The starting design was a 76-residue minibinder directed against a fructose-2,6-bisphosphatase from the Rhizobium/Agrobacterium group.

Target sequence: MKTLYVVTHPQSIHHVEDRVGGWYDTGLTDLGRRQADAIAARIAELCAGKTPSLVSSDLLRCSETAEIIGRSLGLKPCLTPGLREMSYGVAEGKPQAWLDSRRLPVPDEGSLDDTGGIDGAETRREMGTRIYDAMDALQADPPDTLVMVTHGFALTFIIAWWIGMPIDCLGRVSFPVPSGSITHLAENTQWKSRAVVTLGERDHLIAIP

Starting binder sequence: MEFTPFERKVFEDLKKQLPDLSEEDFEDMIEEYHAYFGPGGEFTVKVIKKRDGSLAFKITRDDGEIVVPRRKRKNQ

Predicted starting complex, target first:
């Protein structure tokens, strides 16, 4: 794919309830829906004159965002579990304080194979492998322009995949972005370089009350 | 595992793309399909070469898709 717009979902219910997310499946707040409308308008502007494909995490906070974007683009989103956020296993849906009291320290070498002592949680290796598999499947029949709706931590591994990082390097990588952001990735076919053109653009959300 | 007539057709078509595809490979894939989508429905499958050279199956429906890595047999 030559152009990739990665959207992180906007405000969701579990965030305002201060509950652990991961695969805990809540939708957008009312504010989150207004933010998704602004995201959809910005995506339509960025995709003007293009024929994009639209894919999304199947978690409700992403699928609701992708549906709003899809209405603006005249597209039905393709949903996949491959683009989900990191699983937090048994911590999912618990109060954040519950997780904070139980999580073990990160090892000195980083967190590649660390679960924080949380049963059923993904490691960075496991999540990175899942994200890389999803991205490889998309690259096997790549659209010229792809719009993706996903999660904050999933974006880190999408960028890592984009720039060719080995799985073994994922223990320390981070590309933090605000919720509702748009990241623009582009390939120069002459030089074969894979650029991060913008990271975490949020200007489309400034006017949202 | 018994495959429906539709699933059998998918297996035979996929075997044209991947002649060494075993029924075990396909059974693993169908179990993941059922776990995610439930039994029934119609789908397509494409063989994907991952960046590490290993294979996976991309299963696509009108309402979504999943990727199922091909299980490697290490002991022969």
């Amino acid at each position: 794919m030559k152009t990739l717009y990665v959207v992180t979902h906007p405000q969701s219910i579990h965030h305002v309830e201060d509950r652990v997310g991961g695969w805990y499946d809540t939708g957008l707040t009312d504010l989150g829906r207004r933010q998704a409308d602004a995201i959809a308008a910005r995506i339509a502007e960025l995709c003007a004159g293009k024929t994009p494909s639209l894919v999304s995490s199947d978690l409700l906070r992403c699928s609701e965002t992708a549906e709003i974007i899809g209405r603006s683009l005249g597209l039905k989103p393709c949903l996949t579990p491959g683009l989900r956020e990191m699983s937090y296993g048994v911590a999912e849906g618990k109060p954040q304080a519950w997780l904070d009291s139980r999580r073990l320290p990160v090892p000195d070498e980083g967190s590649l194979d660390d679960t924080g002592g949380i049963d059923g949680a993904e490691t960075r290796r496991e999540m990175g492998t899942r994200i890389y598999d999803a991205m490889d499947a998309l690259q096997a029949d790549p659209p010229d322009t792809l719009v993706m709706v996903t999660h904050g931590f999933a974006l880190t591994f999408i960028i890592a995949w984009w720039i060719g990082m080995p799985i073994d390097c994922l223990g320390r990588v981070s590309f933090p972005v605000p919720s509702g952001s748009i990241t623009h990735l582009a390939e120069n076919t002459q030089w074969k370089s894979r650029a991060v053109v913008t990271l975490g653009e949020r200007d489309h959300l400034i006017a949202i009350p | 595992m018994e495959f429906t007539p539709f699933e059998r057709k998918v297996f035979e078509d996929l075997k044209k793309q991947l002649p060494d595809l075993s029924e075990e490979d396909f059974e693993d894939m169908i179990e993941e399909y059922h776990a995610y989508f439930g039994p029934g429905g119609e789908f397509t499958v494409k063989v994907i070469k991952k960046r590490d050279g290993s294979l996976a199956f991309k299963i696509t429906r009108d309402d979504g898709e999943i990727v199922v890595p091909r299980r490697k047999r290490k002991n022969q």

The binder sat across two neighboring patches of the target. At one, Glu65 in its third strand made backbone hydrogen bonds with target Leu79 and Thr80 and lay against Cys78. Beside it, binder Ile66 and Tyr36 met target Pro81, and Tyr36 also hydrogen-bonded to target Asp58. At the other, binder Ile48, Lys50, Arg51 and Lys58 lined a target helix bearing Asp133, Asp136, Ala137 and Ala140, with Arg51 reaching target Trp161.

All structures and effects reported here were computed, not measured, and real binding may differ. Each mutant was compared with its parent, the best design up to that point.

With tryptophan in place of Ile66, predicted binding weakened sharply. The isoleucine, in the third strand, had rested against target Pro81, whereas the mutant could not be placed on the target with confidence. The indole ring may have been too bulky for a position so close to the paired backbones.

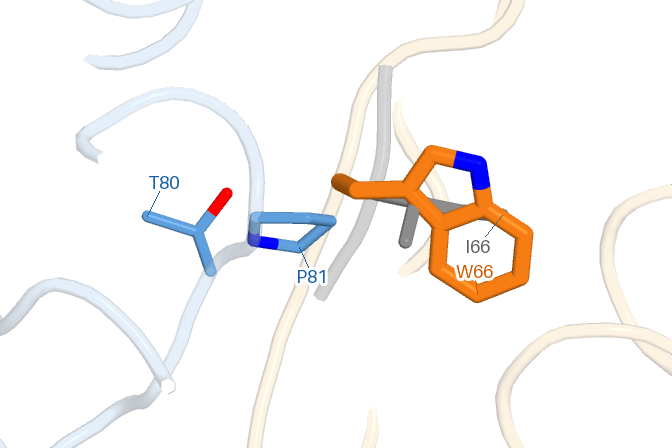
Tryptophan in place of Ile66 near target Thr80 and Pro81, with the old side chain in gray, the new one in orange and target residues in blue. Dashes in these pictures mark polar contacts in a single prediction; the text follows the consensus of the predictions, so the two can differ.

When phenylalanine in place of Tyr36 was modeled, the stability of the complex was essentially unaffected. Removing the hydroxyl from this second-helix residue eliminated its hydrogen bond to target Asp58, but the ring stayed against Asp58 and Pro81 and also reached Thr80. The hydrogen bond therefore appeared dispensable as long as the ring remained.

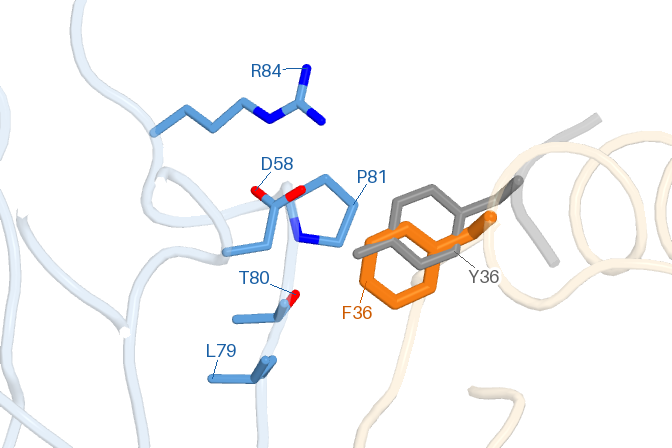
Phenylalanine in place of Tyr36, with target Asp58, Thr80, Pro81 and Arg84.

As a variant of the parent, the mutant with glutamine in place of Asp62 was predicted to bind about equally well. The backbone of this loop residue had hydrogen-bonded to target Lys76. Glutamine made no lasting contact, and binder Ile48 lost touch with target Ala140, which suggested that neither interaction contributed much.

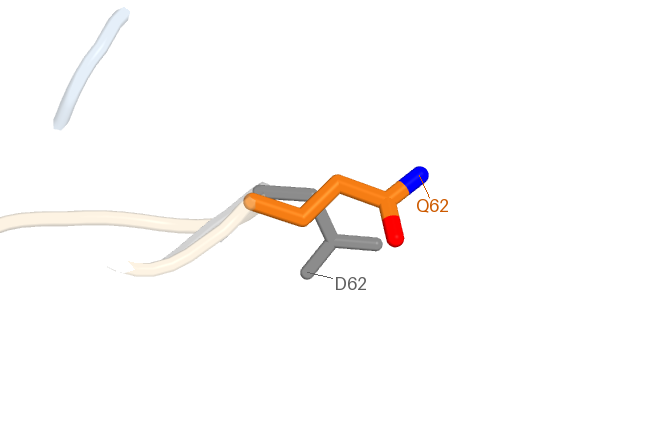
Glutamine in place of Asp62, with no target residue close enough to be drawn.

Glutamate in place of Lys46 together with lysine in place of Glu65, set against the parent, left the parent with a large advantage in predicted binding. Lys46, in the first strand, had only grazed target Ala140 and Asp141, while Glu65 had paired with the target strand. No reliable binding arrangement emerged. An acid near target Asp141 or a base near target Cys78 could have been unfavorable, but the paired mutations could not be judged separately.

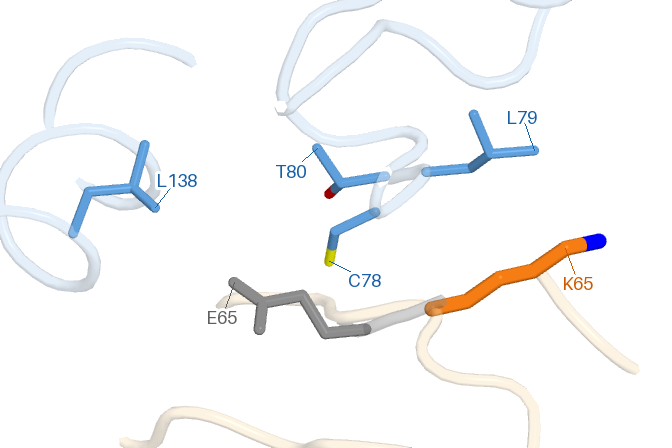
Lysine in place of Glu65, with target Cys78, Leu79, Thr80 and Leu138.

With leucine in place of Tyr36, modeled binding fell steeply. The tyrosine had covered target Asp58 and Pro81, and the leucine mutant had no well-defined position on the target. Since phenylalanine had been tolerated, the likely cause was loss of the flat aromatic ring, a shape that stacks well on proline and that branched leucine cannot reproduce.

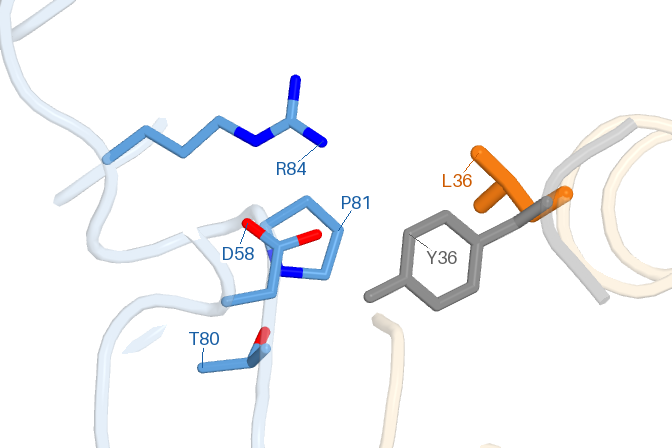
Leucine in place of Tyr36, with target Asp58, Thr80, Pro81 and Arg84.

When valine in place of Glu65 was modeled, the complex was about as stable as before. Valine kept the contact with target Cys78 and the backbone hydrogen bonds to Leu79 and Thr80, while binder Val67 came to rest against target Asp133. The negative charge seemed unnecessary, consistent with a pairing made through the main chain.

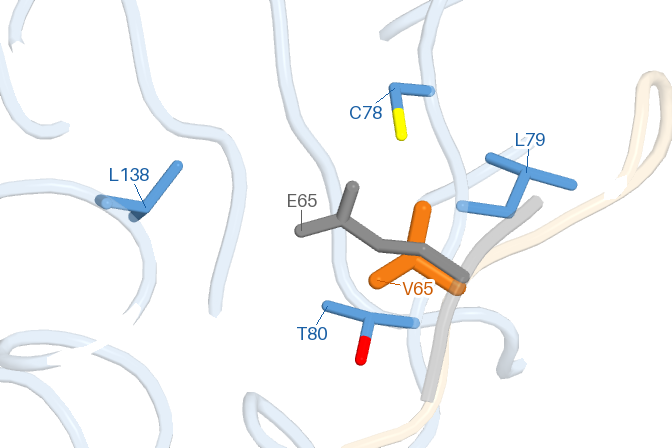
Valine in place of Glu65, with target Cys78, Leu79, Thr80 and Leu138.

The mutant carrying leucine in place of Ile66 was an equally effective binder in the prediction. Leucine met target Pro81 as isoleucine had. Taken with the tryptophan result, this suggested that the position accepted a medium-sized aliphatic group with either branching pattern but had little room for more.

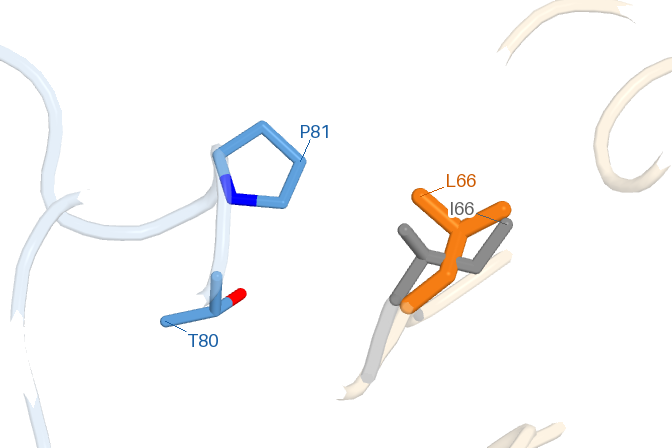
Leucine in place of Ile66, with target Thr80 and Pro81.

Arginine in place of His34 together with glycine in place of Asp63, compared with the parent, gave the mutant the advantage in predicted binding. Position 34, in the second helix, had no persistent target contact before or after. In the loop, Asp63 had merely brushed target Lys76 and Leu79, whereas Gly63 formed a main-chain hydrogen bond with Leu79. Binder Val67 also gained contact with target Asp133. Glycine's flexibility may have let the loop extend the strand pairing, although neither mutation was tested alone. Both were carried forward in the new parent.

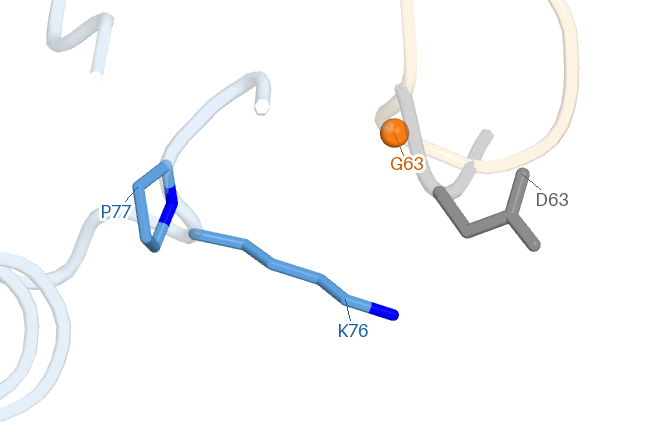
Glycine in place of Asp63, with target Lys76 and Pro77.

With valine in place of Gly64, predicted binding improved. The glycine, in the third strand, had scarcely reached target Cys78 and Leu79. Valine set a nonpolar side chain against Leu79, and binder Glu65 gained contact with target Cys78. Along the target helix, binder Lys50 lost its close packing with Asp133, Arg51 a salt bridge with Asp136, and Lys58 a hydrogen bond to the Ala137 backbone. The added hydrophobic contact and valine's preference for strands apparently outweighed these losses, and this mutant became the parent.

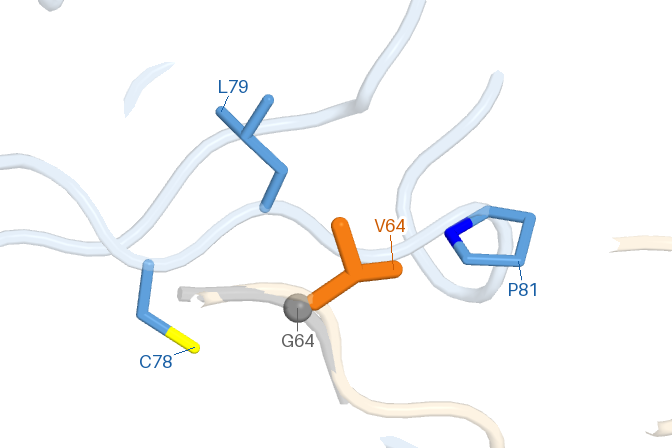
Valine in place of Gly64, with target Cys78, Leu79 and Pro81.

When glutamate in place of Ile48 and arginine in place of Glu65 were modeled together, the complex was strongly destabilized. Ile48, in the first strand, had covered target Ala137 and Ala140, and Glu65 had joined the strand pairing. The mutant found no dependable placement. A carboxylate is a poor partner for alanine methyl groups, but the arginine could equally have been responsible.

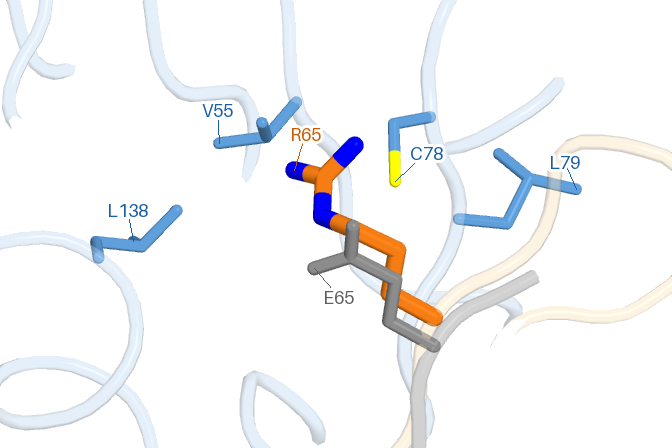
Arginine in place of Glu65, laid onto the parent's pose, with target Val55, Cys78, Leu79 and Leu138.

Relative to the parent, the mutant with lysine in place of Arg51 was predicted to be a much weaker binder. From its loop, the arginine had lain against target Trp161 and hydrogen-bonded to that residue's backbone, despite the nearby positive charge of target Arg194. Its own backbone had bonded to target Asp136. Lysine held none of these contacts, and binder Ile48 and Val67 lost contact with target Ala137 and Asp133, respectively. Charge alone was evidently insufficient, and the flat, hydrogen-bonding guanidinium group probably mattered.

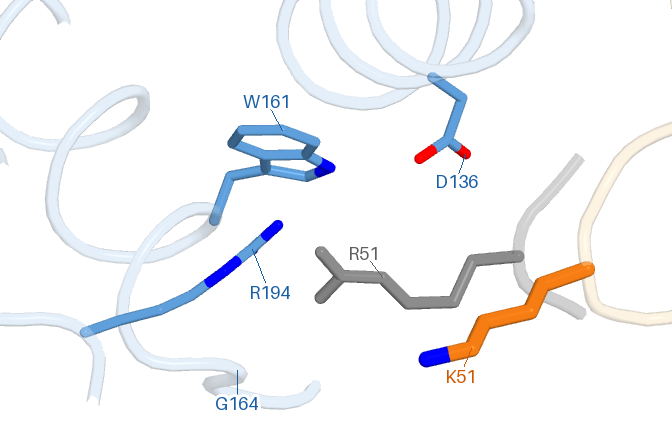
Lysine in place of Arg51, with target Asp136, Trp161, Gly164 and Arg194.

Isoleucine in place of Lys58, measured against the parent only in the model, produced a tie in binding. In the parent this second-strand lysine made only marginal contact with target Ala137. Isoleucine sat more closely against the alanine, a reasonable nonpolar match, but the added contact brought no clear benefit and was not retained.

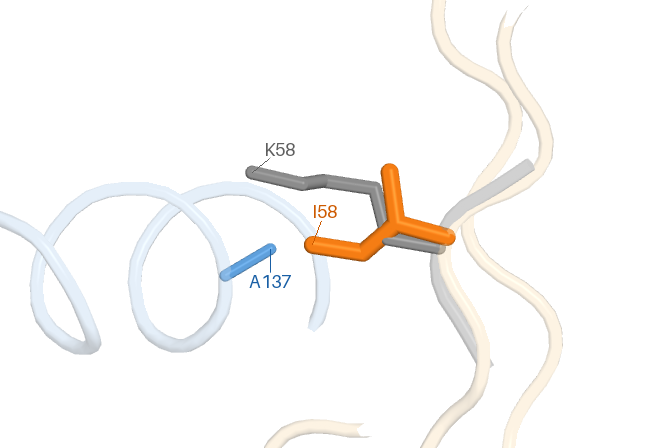
Isoleucine in place of Lys58, with target Ala137.

With arginine in place of Glu65 as the sole mutation, predicted binding weakened greatly. Glutamate had touched target Cys78 and bonded through its backbone to Leu79 and Thr80, but the mutant could not be docked with any certainty. Arginine was thus sufficient to account for the earlier result with glutamate at position 48, leaving that mutation's own effect unknown. Because glutamate and valine were both accepted, the long, positively charged side chain seemed to be the difficulty.

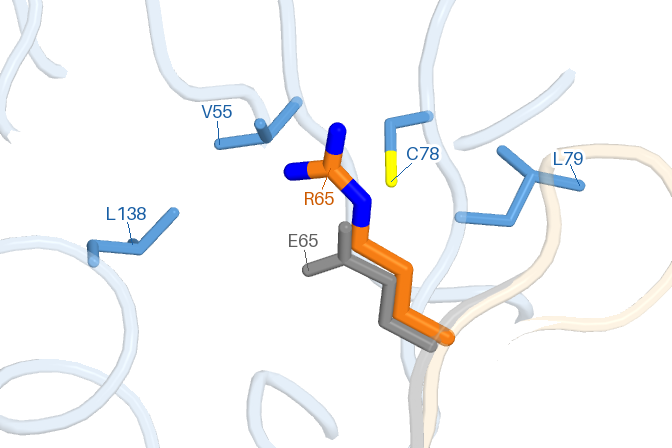
Arginine in place of Glu65 as a single mutation, laid onto the parent's pose, with target Val55, Cys78, Leu79 and Leu138.

When histidine in place of Glu65 was modeled, the complex was neither appreciably stabilized nor destabilized. The backbone bonds to target Leu79 and Thr80 persisted, and the side chain leaned on Thr80 instead of Cys78. Binder Lys50 and Arg51 gained packing against target Asp133 and Asp136, respectively, while binder Tyr36 lost it against target Asp58. A small, polar and mostly neutral ring thus appeared to fit without adding anything.

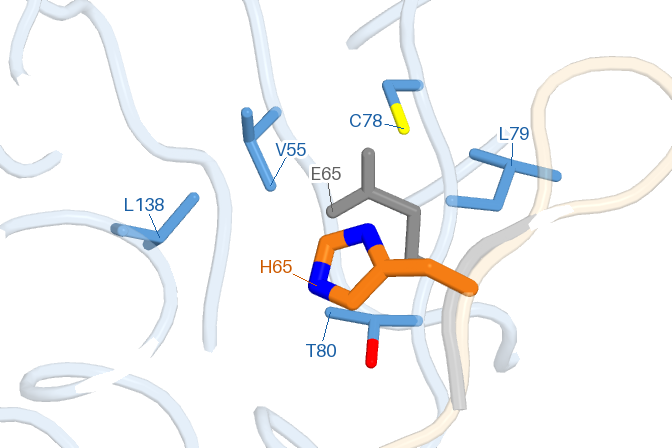
Histidine in place of Glu65, with target Val55, Cys78, Leu79, Thr80 and Leu138.

The mutant with arginine in place of Lys50 was expected to bind more weakly than the parent. Both residues formed a salt bridge from the first strand to target Asp133, but binder Tyr36 and Val67 lost their packing against target Asp58 and Asp133, respectively. The larger head group may have shifted the binder, although the unchanged salt bridge offered no direct explanation.

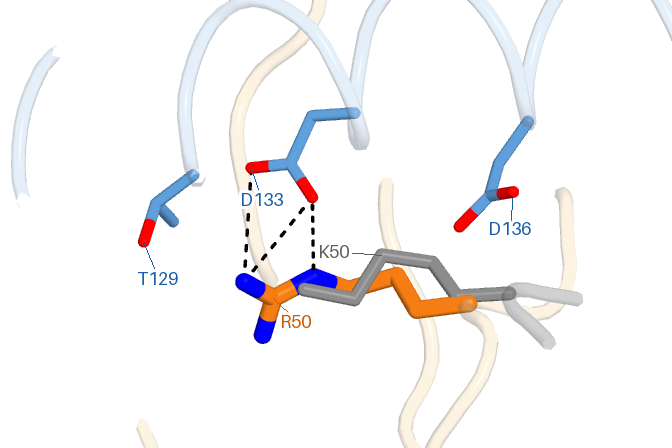
Arginine in place of Lys50, with target Thr129, Asp133 and Asp136.

For threonine in place of Arg51 versus the parent, the advantage in predicted binding went to the parent. Threonine kept the backbone hydrogen bond to target Asp136 and added a side-chain bond to it, but no longer reached target Trp161. Binder Val67 also parted from target Asp133. The hold on Asp136 may explain why the loss was smaller than with lysine, and both results pointed to the value of arginine's contact with Trp161.

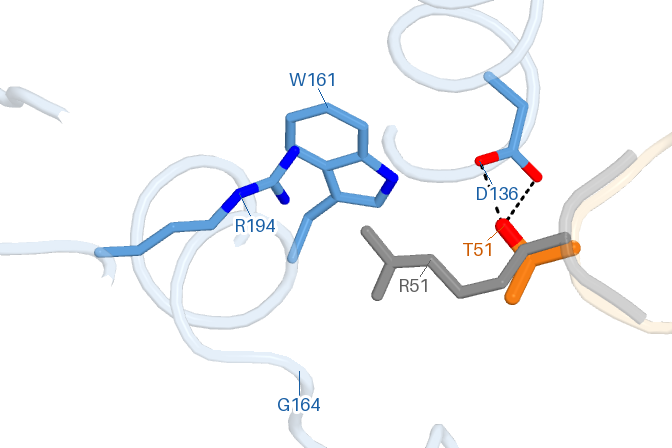
Threonine in place of Arg51, with target Asp136, Trp161, Gly164 and Arg194.

With phenylalanine in place of Glu65, modeled binding strengthened. The backbone bonds to target Leu79 and Thr80 were preserved, and the ring contacted Thr80 and Leu138 in addition to Cys78. Binder Lys58 settled against target Ala137, while binder Tyr36 lost its packing against target Asp58. Phenylalanine appeared to fill a largely nonpolar space between the target's strand and helix, reaching Leu138 as glutamate, valine and histidine had not. This mutant became the parent.

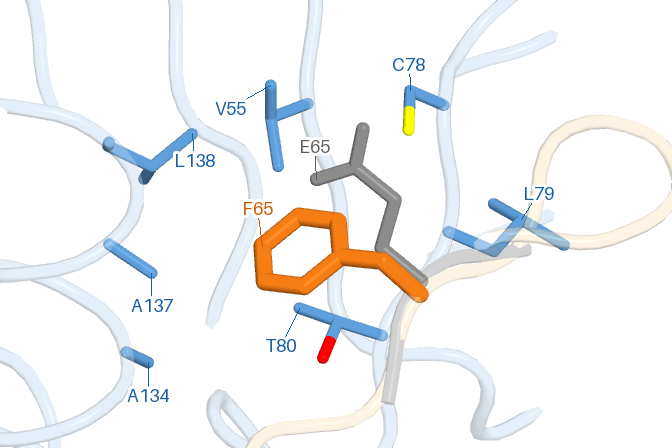
Phenylalanine in place of Glu65, with target Val55, Cys78, Thr80, Ala134 and Leu138.

When proline in place of Lys46 and arginine in place of Lys58 were modeled together, the complex was severely destabilized. Lys46 had been at the fringe of target Ala140 and Asp141, and Lys58 had rested on target Ala137. No credible bound pose was obtained. Proline lacks a backbone amide hydrogen and could have disrupted the first strand, or arginine could have crowded the interface, but the two effects were not separated.

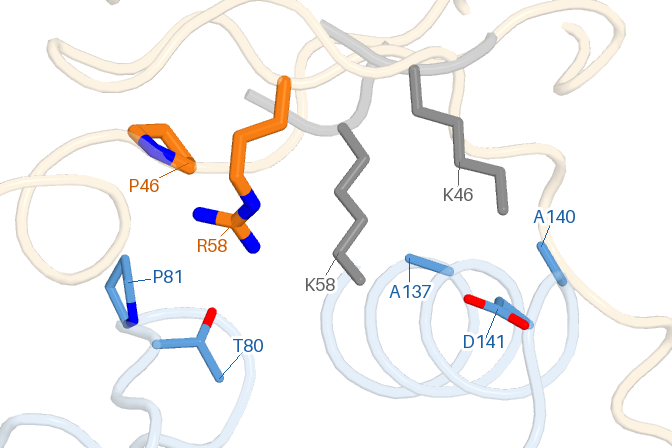
Proline in place of Lys46 and arginine in place of Lys58, laid onto the parent's pose, with target Pro81, Ala137, Ala140 and Asp141.

The best design overall carried arginine in place of His34, glycine in place of Asp63, valine in place of Gly64 and phenylalanine in place of Glu65. It was predicted to bind far better than the starting design, and its interface was modeled with confidence.

Final binder sequence: MEFTPFERKVFEDLKKQLPDLSEEDFEDMIEEYRAYFGPGGEFTVKVIKKRDGSLAFKITRDGVFIVVPRRKRKNQ

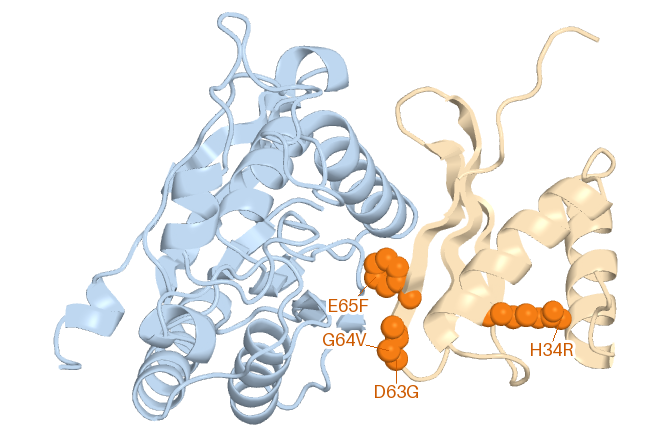
The whole final complex, with the target in pale blue, the binder in pale orange and the side chains that differ from the start as orange spheres.

Taken together, the predictions favored a binder that paired its backbone with target Leu79 and Thr80 and surrounded that pairing with nonpolar side chains. These were valine at binder position 64 against Leu79, phenylalanine at 65 against Cys78, Thr80 and Leu138, and isoleucine or leucine at 66 against Pro81, which was also covered by an aromatic ring at 36. Glycine at 63 extended the pairing, though its benefit was seen only together with arginine at 34. Along the target helix, the favored design kept Ile48 over Ala137 and Ala140, lysine at 50 for the salt bridge to Asp133, and arginine at 51 for Asp136 and Trp161. Lysine and isoleucine served equally at 58.

The predictions disfavored arginine at binder positions 50 and 65, tryptophan at 66, leucine at 36, and lysine or threonine at 51. Lysine at 65, glutamate at 46 or 48, proline at 46 and arginine at 58 appeared only in poorly performing double mutants, and so remained suspect without being individually implicated.